Side-chain replacements in a nanobody against an ABM domain-containing protein

The target is an ABM domain-containing protein from Actinomycetes: MLVVTRLRTPSGPDTPSGPGNPDPAAEQGLREGLLRALAILAAKPGYVGGGVGRNIDDPTLWVLTTHWKNVGSYRRALGSYEGKMHIQPLMVHALDEPSAYEVVEEGTDLNEARSRSLG

The starting nanobody, numbered sequentially along its chain, is: QVQLQESGGGLVQPGGSLRLSCAASGFTIDKAVMSWVRQAPGEGREWVSSIFVDDGDTYYADSVKGRFTIARDNVKNTLYLLMDSLKSDDTAVYYCARFDESEGFLSWGQGTQVTVSS

Modelled complex:
């Protein structure tokens, strides 16, 4: 299971047009929160890998990515005390979009057809 | 169609109390993680409190712990935030939100204004 969550740096009441410059204090808070979130998730059963990034063209746009053995492992990590207290509140900054994806490899049948990789 | 409508905000003196309500439709409130999130003028969103599906456990930001209580009424399908010992720092628009562990915050209300001033 892959989880890709994009987040926007907290800013003042409105950016009048387009992506604005991030508030330095808000950016530092989001950076610290995301890195703490990644460290917490990396310690949970079923974690495979992940990372935190900032968009190279839009400095207000951030991403938290994680890879899990299965959806249950991810849900248990978020349902933990640390998840409830430190990770789920961060999601107030997340974009309103789907974040959870199934892993696709050679041989994955997404369209009811078997992959040619089965050899 | 999921809808969330907050009410109960208003002007209150420091040390006062308010009860916010969030009427929910389109889903059963005890089947979702429900949250209060606030936003003060010129600031980003701040998570305030959540109540969870599985055990109904409640969680609070440090800034409101001991002063605020989240509750739900499954008969009325309504979420509450009971706010005591209000301070000027609590002035904000308060939003009710539905959270999904896999998809994040899915639905938001329009908000209710709380103003704490002398």
């Amino acid at each position: 299971m892959l989880v890709v969550t994009r987040l926007r740096t907290p800013s003042g009441p409105d950016t009048p047009s387009g992506p604005g410059n991030p508030d330095p204090a808000a950016e530092q808070g989001l950076r610290e929160g995301l890195l703490r979130a990644l460290a917490i998730l990396a310690a949970k059963p079923g974690y495979v890998g992940g990372g935190v990034g900032r968009n190279i063209d839009d400095p207000t746009l951030w991403v938290l990515t994680t890879h899990w053995k299965n959806v249950g492992s991810y849900r248990r990590a978020l349902g933990s005390y640390e998840g409830k207290m430190h990770i789920q509140p961060l999601m107030v900054h997340a974009l309103d979009e789907p974040s959870a994806y199934e892993v696709v490899e050679e041989g994955t049948d997404l369209n009811e057809a078997r992959s040619r990789s089965l050899g | 169609q999921v809808q969330l409508q907050e009410s109960g905000g208003g002007l209150v003196q420091p040390g006062g109390s308010l009860r916010l309500s969030c009427a929910a439709s389109g889903f059963t409130i005890d089947k979702a993680v429900m949250s209060w999130v606030r936003q003060a003028p010129g600031e980003g969103r701040e998570w305030v409190s959540s109540i969870f599906v599985d055990d109904g456990d409640t969680y609070y930001a440090d800034s409101v712990k001991g002063r605020f209580t989240i509750a739900r009424d499954n008969v009325k399908n309504t979420l509450y935030l009971l706010m005591d010992s209000l301070k000027s720092d609590d002035t904000a628009v308060y939003y009710c939100a539905r959270f999904d562990e896999s998809e994040g915050f899915l639905s938001w209300g329009q908000g209710t204004q709380v103003t704490v001033s002398s």

All structures and binding effects here are computed predictions, not laboratory measurements.

With Asp100Lys and Glu103Arg applied in CDR3, predicted binding is greatly enhanced. Glu103 only grazes target Glu97 and Ser99, whereas Arg103 forms a salt bridge with target Asp96 and lies against Glu97 and Pro98. A positive charge plausibly suits this acidic loop. Binder position 100 makes no stable contact either way, though the replacements are not separated here. Both carry forward into the baseline, the best design so far.

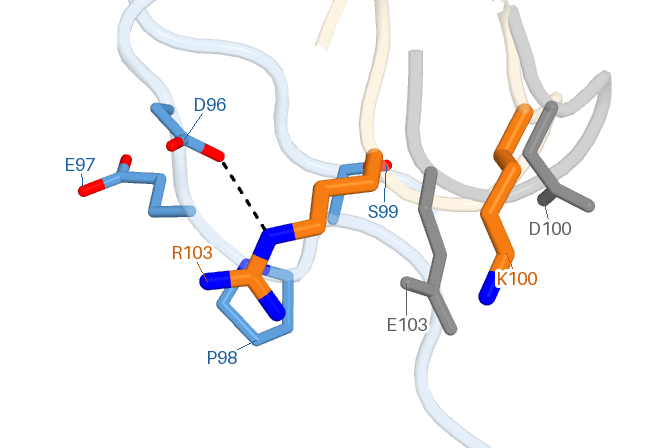
Glu103Arg and Asp100Lys, with old side chains gray, new ones orange, and target Asp96, Glu97, Pro98 and Ser99 blue. Here and below, any dashes link polar atoms that lie close in one sampled model; the text counts only contacts that most of the models share.

Predicted affinity after Glu101Arg, Arg103Glu and Gly104Thr is sharply reduced. Binder position 101 loses its backbone hydrogen bond to target Tyr74, and position 103 loses its salt bridge. Thr104 adds a hydrogen bond to target Ser99, apparently too little to compensate.

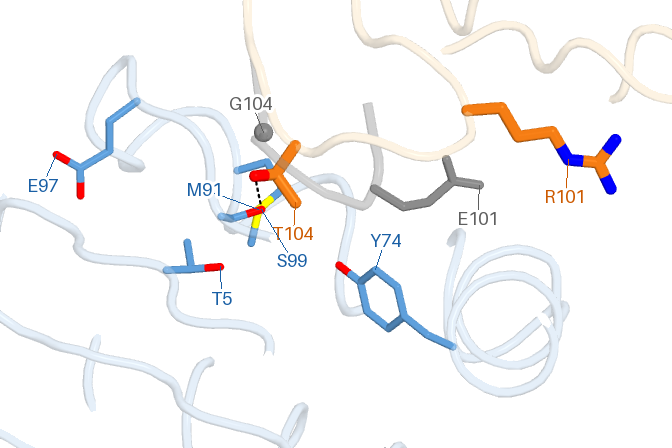
Glu101Arg and Gly104Thr near target Tyr74, Met91 and Ser99, with the old binder laid onto the new pose.

The binder bearing Phe105Asp is expected to engage the target far less tightly than the baseline does. This CDR3 ring rests on target Gln88, Met91 and Val92, a largely hydrophobic helical surface that probably suits a carboxylate poorly. The variant cannot be placed reliably on the target.

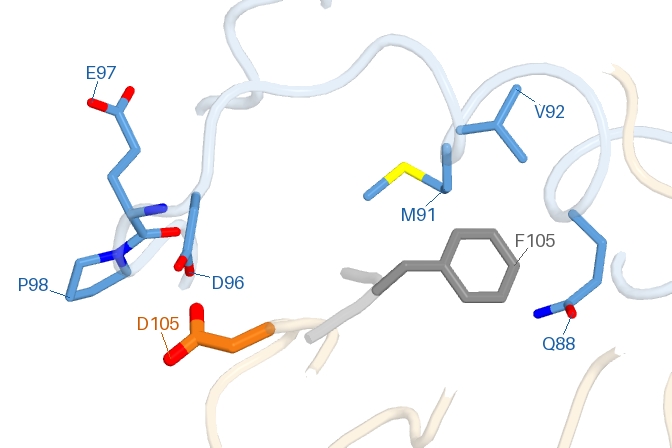
Phe105Asp laid onto the earlier pose, near target Gln88, Met91, Val92 and Asp96.

In this binder, Glu101Phe with Phe105Arg greatly reduces modelled binding. Phe101 extends the glutamate's contacts with target Tyr74 and Leu78 to Val71 and Arg75. Arg105 leaves target Met91 and Val92 for a salt bridge with Asp96, which may be a poor exchange for hydrophobic packing.

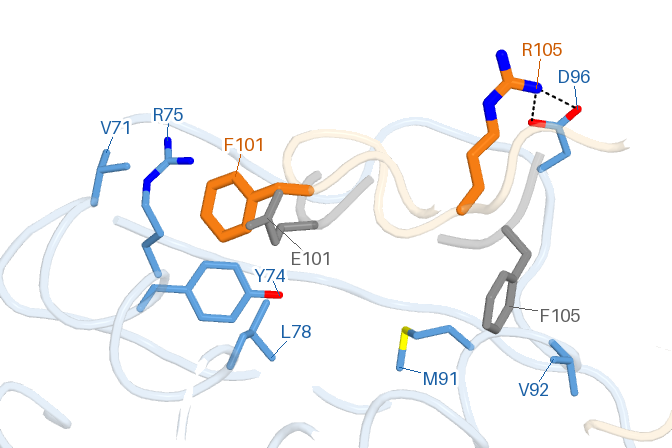
Glu101Phe and Phe105Arg with target Tyr74, Leu78, Met91, Val92 and Asp96.

With Gly104Leu applied, binding is predicted to fall steeply. Leucine reaches target Met91, which glycine hardly meets, but binder Arg45, Trp47 and Ser50 lose contacts with target Val92, Met85 and Gln88, respectively. Bulk here seems to unsettle the wider interface.

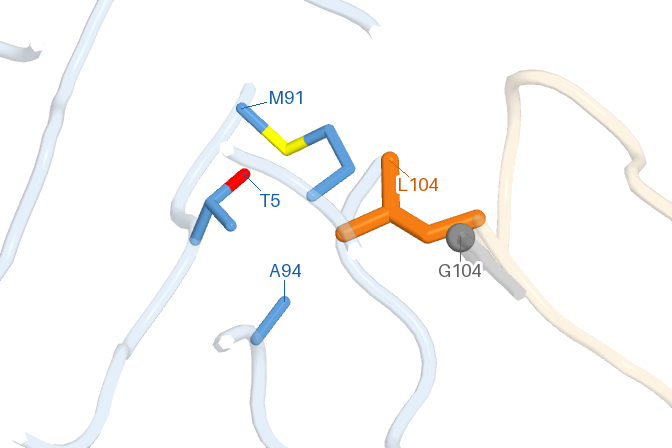
Gly104Leu beside target Thr5, Met91 and Ala94.

Computed affinity after Glu101Phe alone is improved. The backbone hydrogen bond to target Tyr74 goes, and the ring settles against target Leu78, Lys84 and Ile87, probably burying more nonpolar surface. Phe101 joins the baseline, and its success points to Arg105 as the liability in the earlier pair.

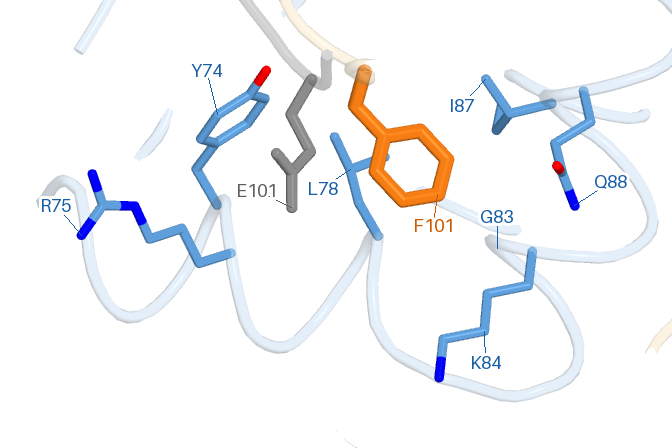
Glu101Phe among target Tyr74, Leu78, Lys84 and Ile87.

The variant bearing Phe52His, Tyr59Val and Phe101Met is predicted to bind less tightly than the baseline. In CDR2, His52 loses target Gln88 and Val59 loses target Tyr81, though both still meet Lys84. Met101 moves toward target Tyr74 and Arg75. Reduced aromatic packing may be responsible, but no single replacement can be blamed.

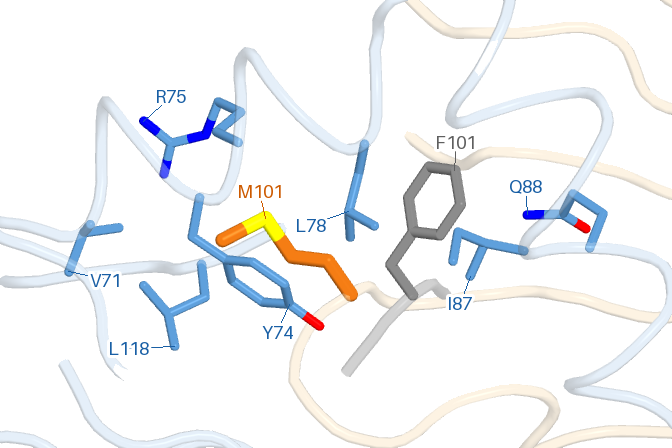
Phe101Met near target Tyr74, Arg75, Leu78 and Leu118.

Tyr59Asp greatly reduces predicted binding. The tyrosine spans target Tyr81, Lys84 and Met85, a helical patch that a short, charged side chain is unlikely to cover. No dependable binding geometry emerges for the variant.

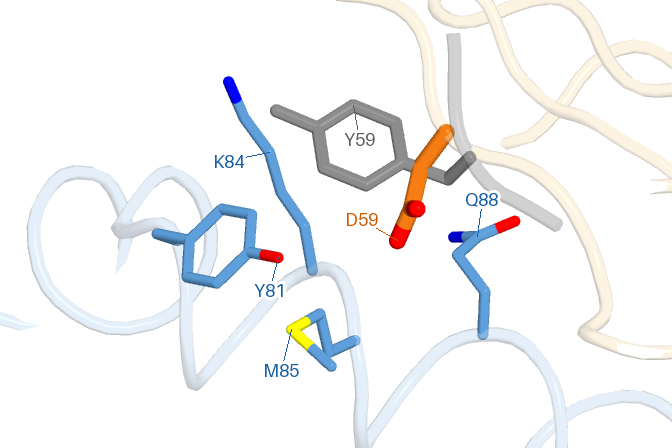
Tyr59Asp with target Tyr81, Lys84 and Met85.

With Tyr59Glu, Phe101His and Ser102Arg applied, binding is expected to be much weaker. Glu59 keeps only target Met85, and His101 trades the phenylalanine's contacts for target Arg75. Arg102 reaches target Ala100 but loses the backbone-to-backbone hydrogen bond with target Ser99. Any of these losses could contribute.

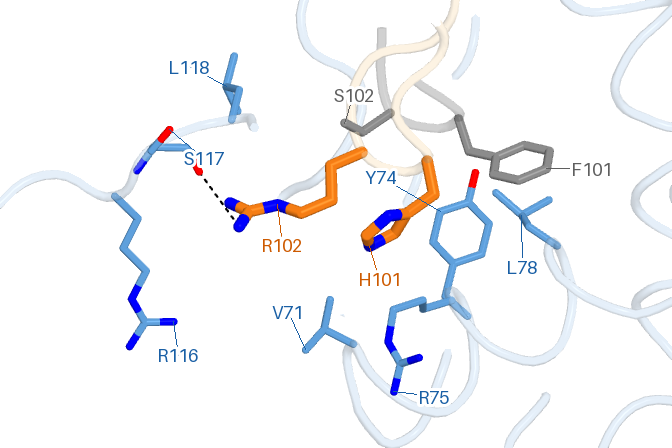
Phe101His and Ser102Arg near target Tyr74, Arg75 and Leu118.

Modelled affinity after Phe99Tyr and Phe105Arg is much lower. Tyr99 preserves the packing against target Gln88 and Met91, but Arg105 again abandons target Met91 and Val92 for Asp96, and the binder shifts position. The salt bridge again seems no substitute for the ring.

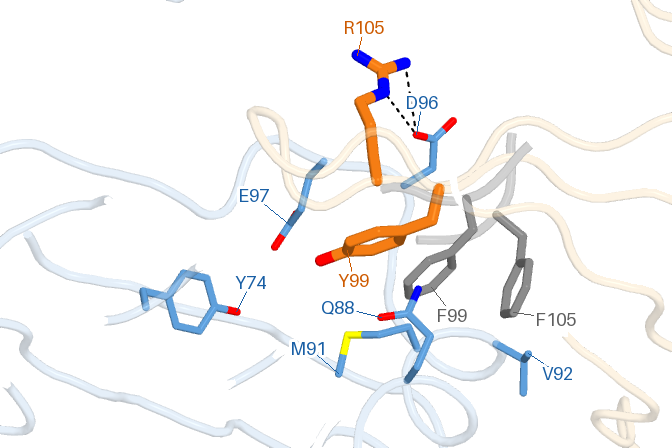
Phe99Tyr and Phe105Arg with target Gln88, Met91, Val92 and Asp96.

The binder bearing Ser50Thr and Gly104Ala is computed to hold the target less tightly than the baseline does. Ala104 makes fuller contact with target Met91, but Thr50 in CDR2 lacks the serine's hydrogen bond to target Gln88, and binder Trp47 also loses that glutamine. Leaving it less well held may explain the decline.

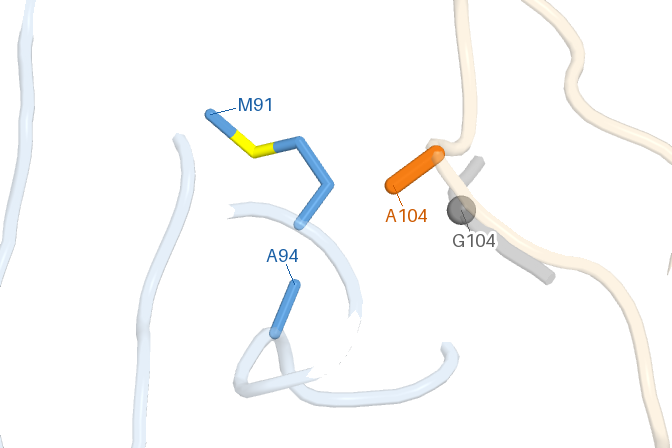
Gly104Ala beside target Met91 and Ala94.

In this binder, Arg103Leu reduces predicted binding. Leucine still rests on target Pro98 but gives up both Glu97 and the salt bridge to Asp96. As a lone replacement, it supports the idea that arginine's charge and reach help at this loop.

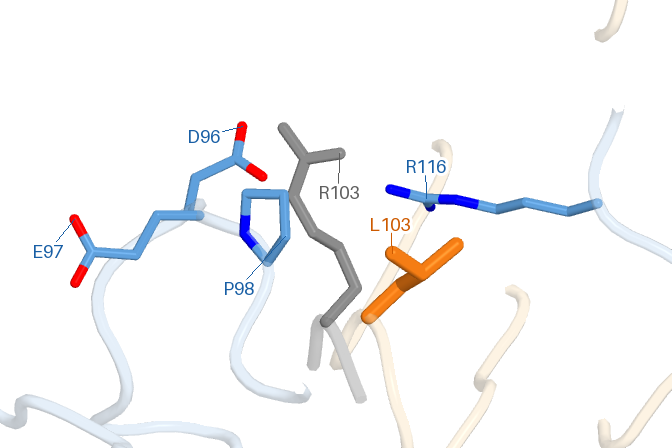
Arg103Leu with target Asp96, Glu97 and Pro98.

With Ser35Met, Phe99Arg and Gly104Ala applied, modelled binding is enhanced. Met35 in CDR1 presses against target Gln88, which serine scarcely reaches. Arg99 keeps the ring's contacts with target Gln88 and Met91 and adds a hydrogen bond to the glutamine, while Ala104 only brushes the target. Binder Trp47 and Ser50 again release target Gln88, but this time new partners appear to take over. Binder Asp57 also gains a salt bridge to target Lys84. All three replacements enter the baseline.

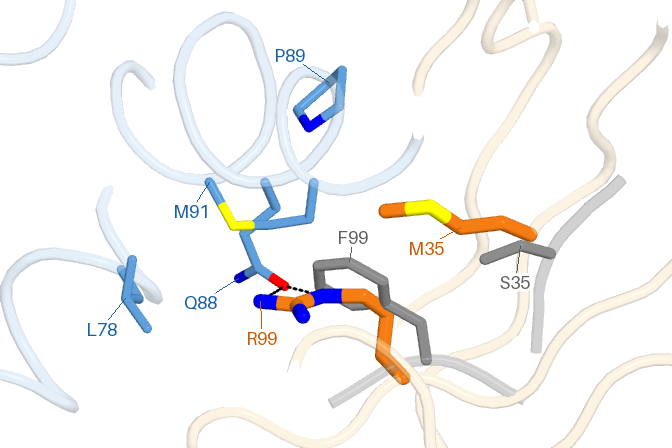
Phe99Arg and Ser35Met around target Gln88, Pro89 and Met91.

Predicted affinity after Tyr59Phe and Phe101Ser drops sharply. Phe59 retains the tyrosine's packing partners. Ser101, however, loses target Val71, Tyr74 and Arg75, where Phe101 sits in the current baseline. That loss is the likelier cause, although neither replacement is tested alone.

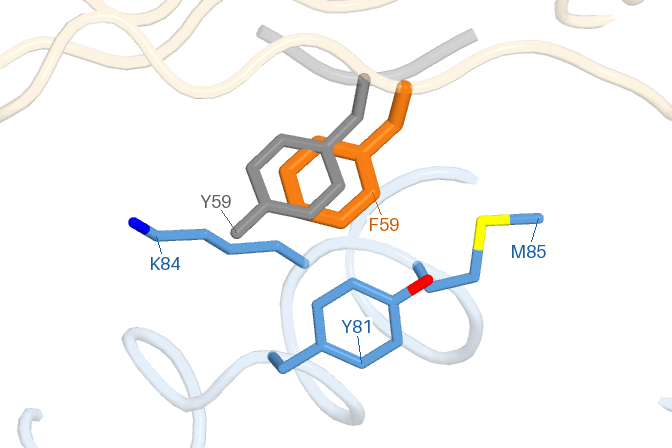
Tyr59Phe beside target Tyr81, Lys84 and Met85.

The binder bearing Met35Ser is expected to engage the target far less tightly than the baseline does. Serine hardly reaches target Gln88, and binder Arg99 loses both its hydrogen bond and its packing there. Met35 therefore matters in this setting, perhaps by holding the glutamine where the arginine can meet it.

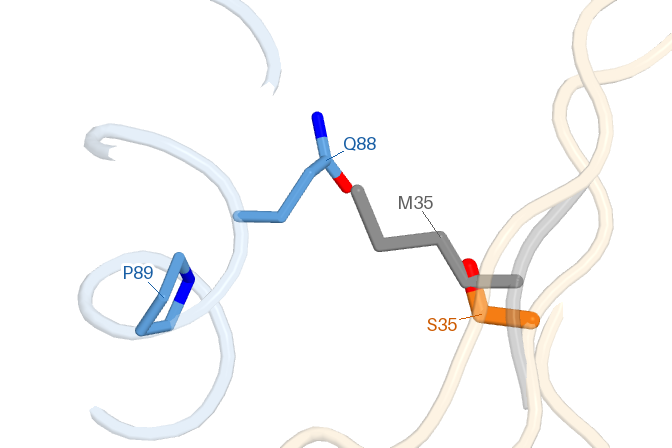
Met35Ser next to target Gln88 and Pro89.

Combining Met35Ser, Arg99Phe and Arg103Glu greatly reduces computed binding. These reversions remove the methionine and arginine around target Gln88 and replace target Asp96's salt-bridge partner with a like charge. The variant's placement is too uncertain to read new contacts from.

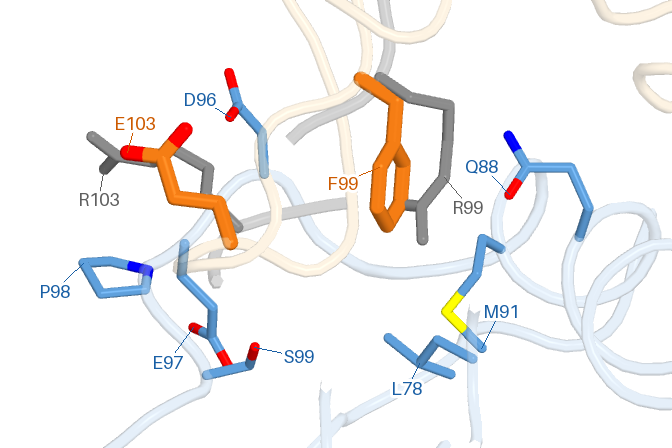
Arg103Glu and Arg99Phe with target Gln88, Met91, Asp96 and Glu97.

With Phe105His applied, predicted binding is greatly weakened. Histidine lies against target Asp96 instead of Met91 and Val92, and new contacts from binder Ala104 and Leu106 do not make up the difference. The position seems to need hydrophobicity, not merely a ring.

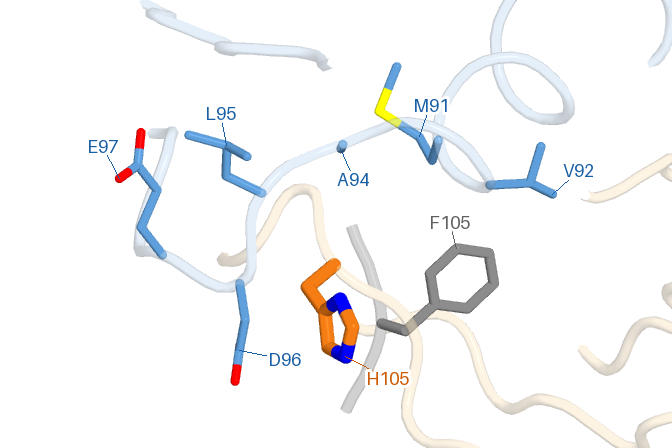
Phe105His near target Met91, Val92 and Asp96.

Expected affinity after Arg99His, Ala104Met and Phe105Ile is much reduced. His99 keeps a hydrogen bond to target Gln88 but loses the arginine's packing. Met104 reaches target Tyr74 and Met91, while binder Phe101 loses its helical patch, possibly through crowding. Ile105, though hydrophobic, leaves target Met91 and Val92 and only skims Asp96.

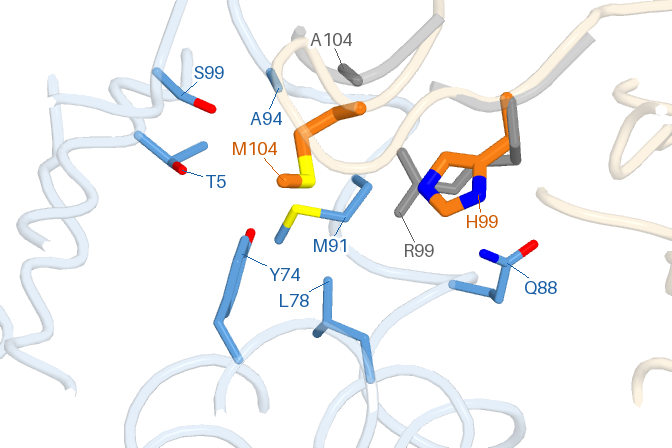
Ala104Met and Arg99His among target Tyr74, Gln88 and Met91.

The best design overall carries Ser35Met, Phe99Arg, Asp100Lys, Glu101Phe, Glu103Arg and Gly104Ala. It is predicted to bind far better than the start, and its interface is modelled with confidence.

Its sequence is: QVQLQESGGGLVQPGGSLRLSCAASGFTIDKAVMMWVRQAPGEGREWVSSIFVDDGDTYYADSVKGRFTIARDNVKNTLYLLMDSLKSDDTAVYYCARRKFSRAFLSWGQGTQVTVSS

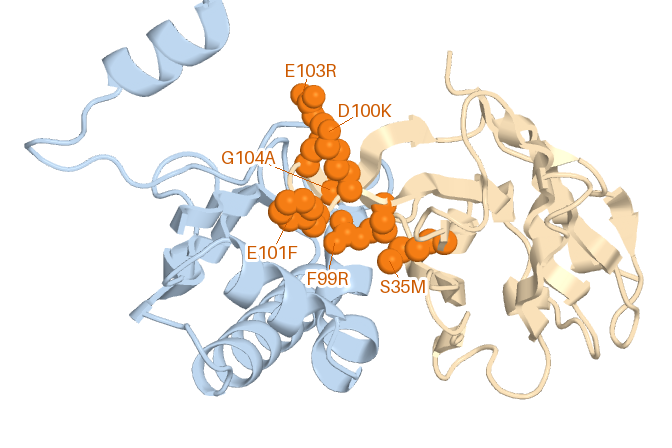
The whole final complex, with the target pale blue, the binder pale orange and side chains that differ from the start as orange spheres.

Against this target, the predictions favor aromatic side chains on the helical surfaces: binder Phe105 on target Met91 and Val92, binder Tyr59 on target Tyr81, Lys84 and Met85, and binder Phe101 on target Val71, Tyr74 and Arg75, although that last ring's placement varies between designs. Binder Val37, Arg45, Trp47 and Phe52 complete the packing.

For the polar sites, they favor long, complementary side chains: binder Met35 and Arg99 together around target Gln88, and a positive Arg103 at the target's acidic Asp96 and Glu97. Binder Asp57 pairs with target Lys84, and the backbone of binder Ser102 bonds to target Ser99. Binder Lys100 and Ala104 have no separately shown benefit.

In the binder, the predictions argue against charged or polar residues at 105, acids at 59 or 103, bulk at 104, and shortening Met35 while Arg99 is present. A new salt bridge or added contact is generally disfavored when it comes at the expense of the main hydrophobic packing.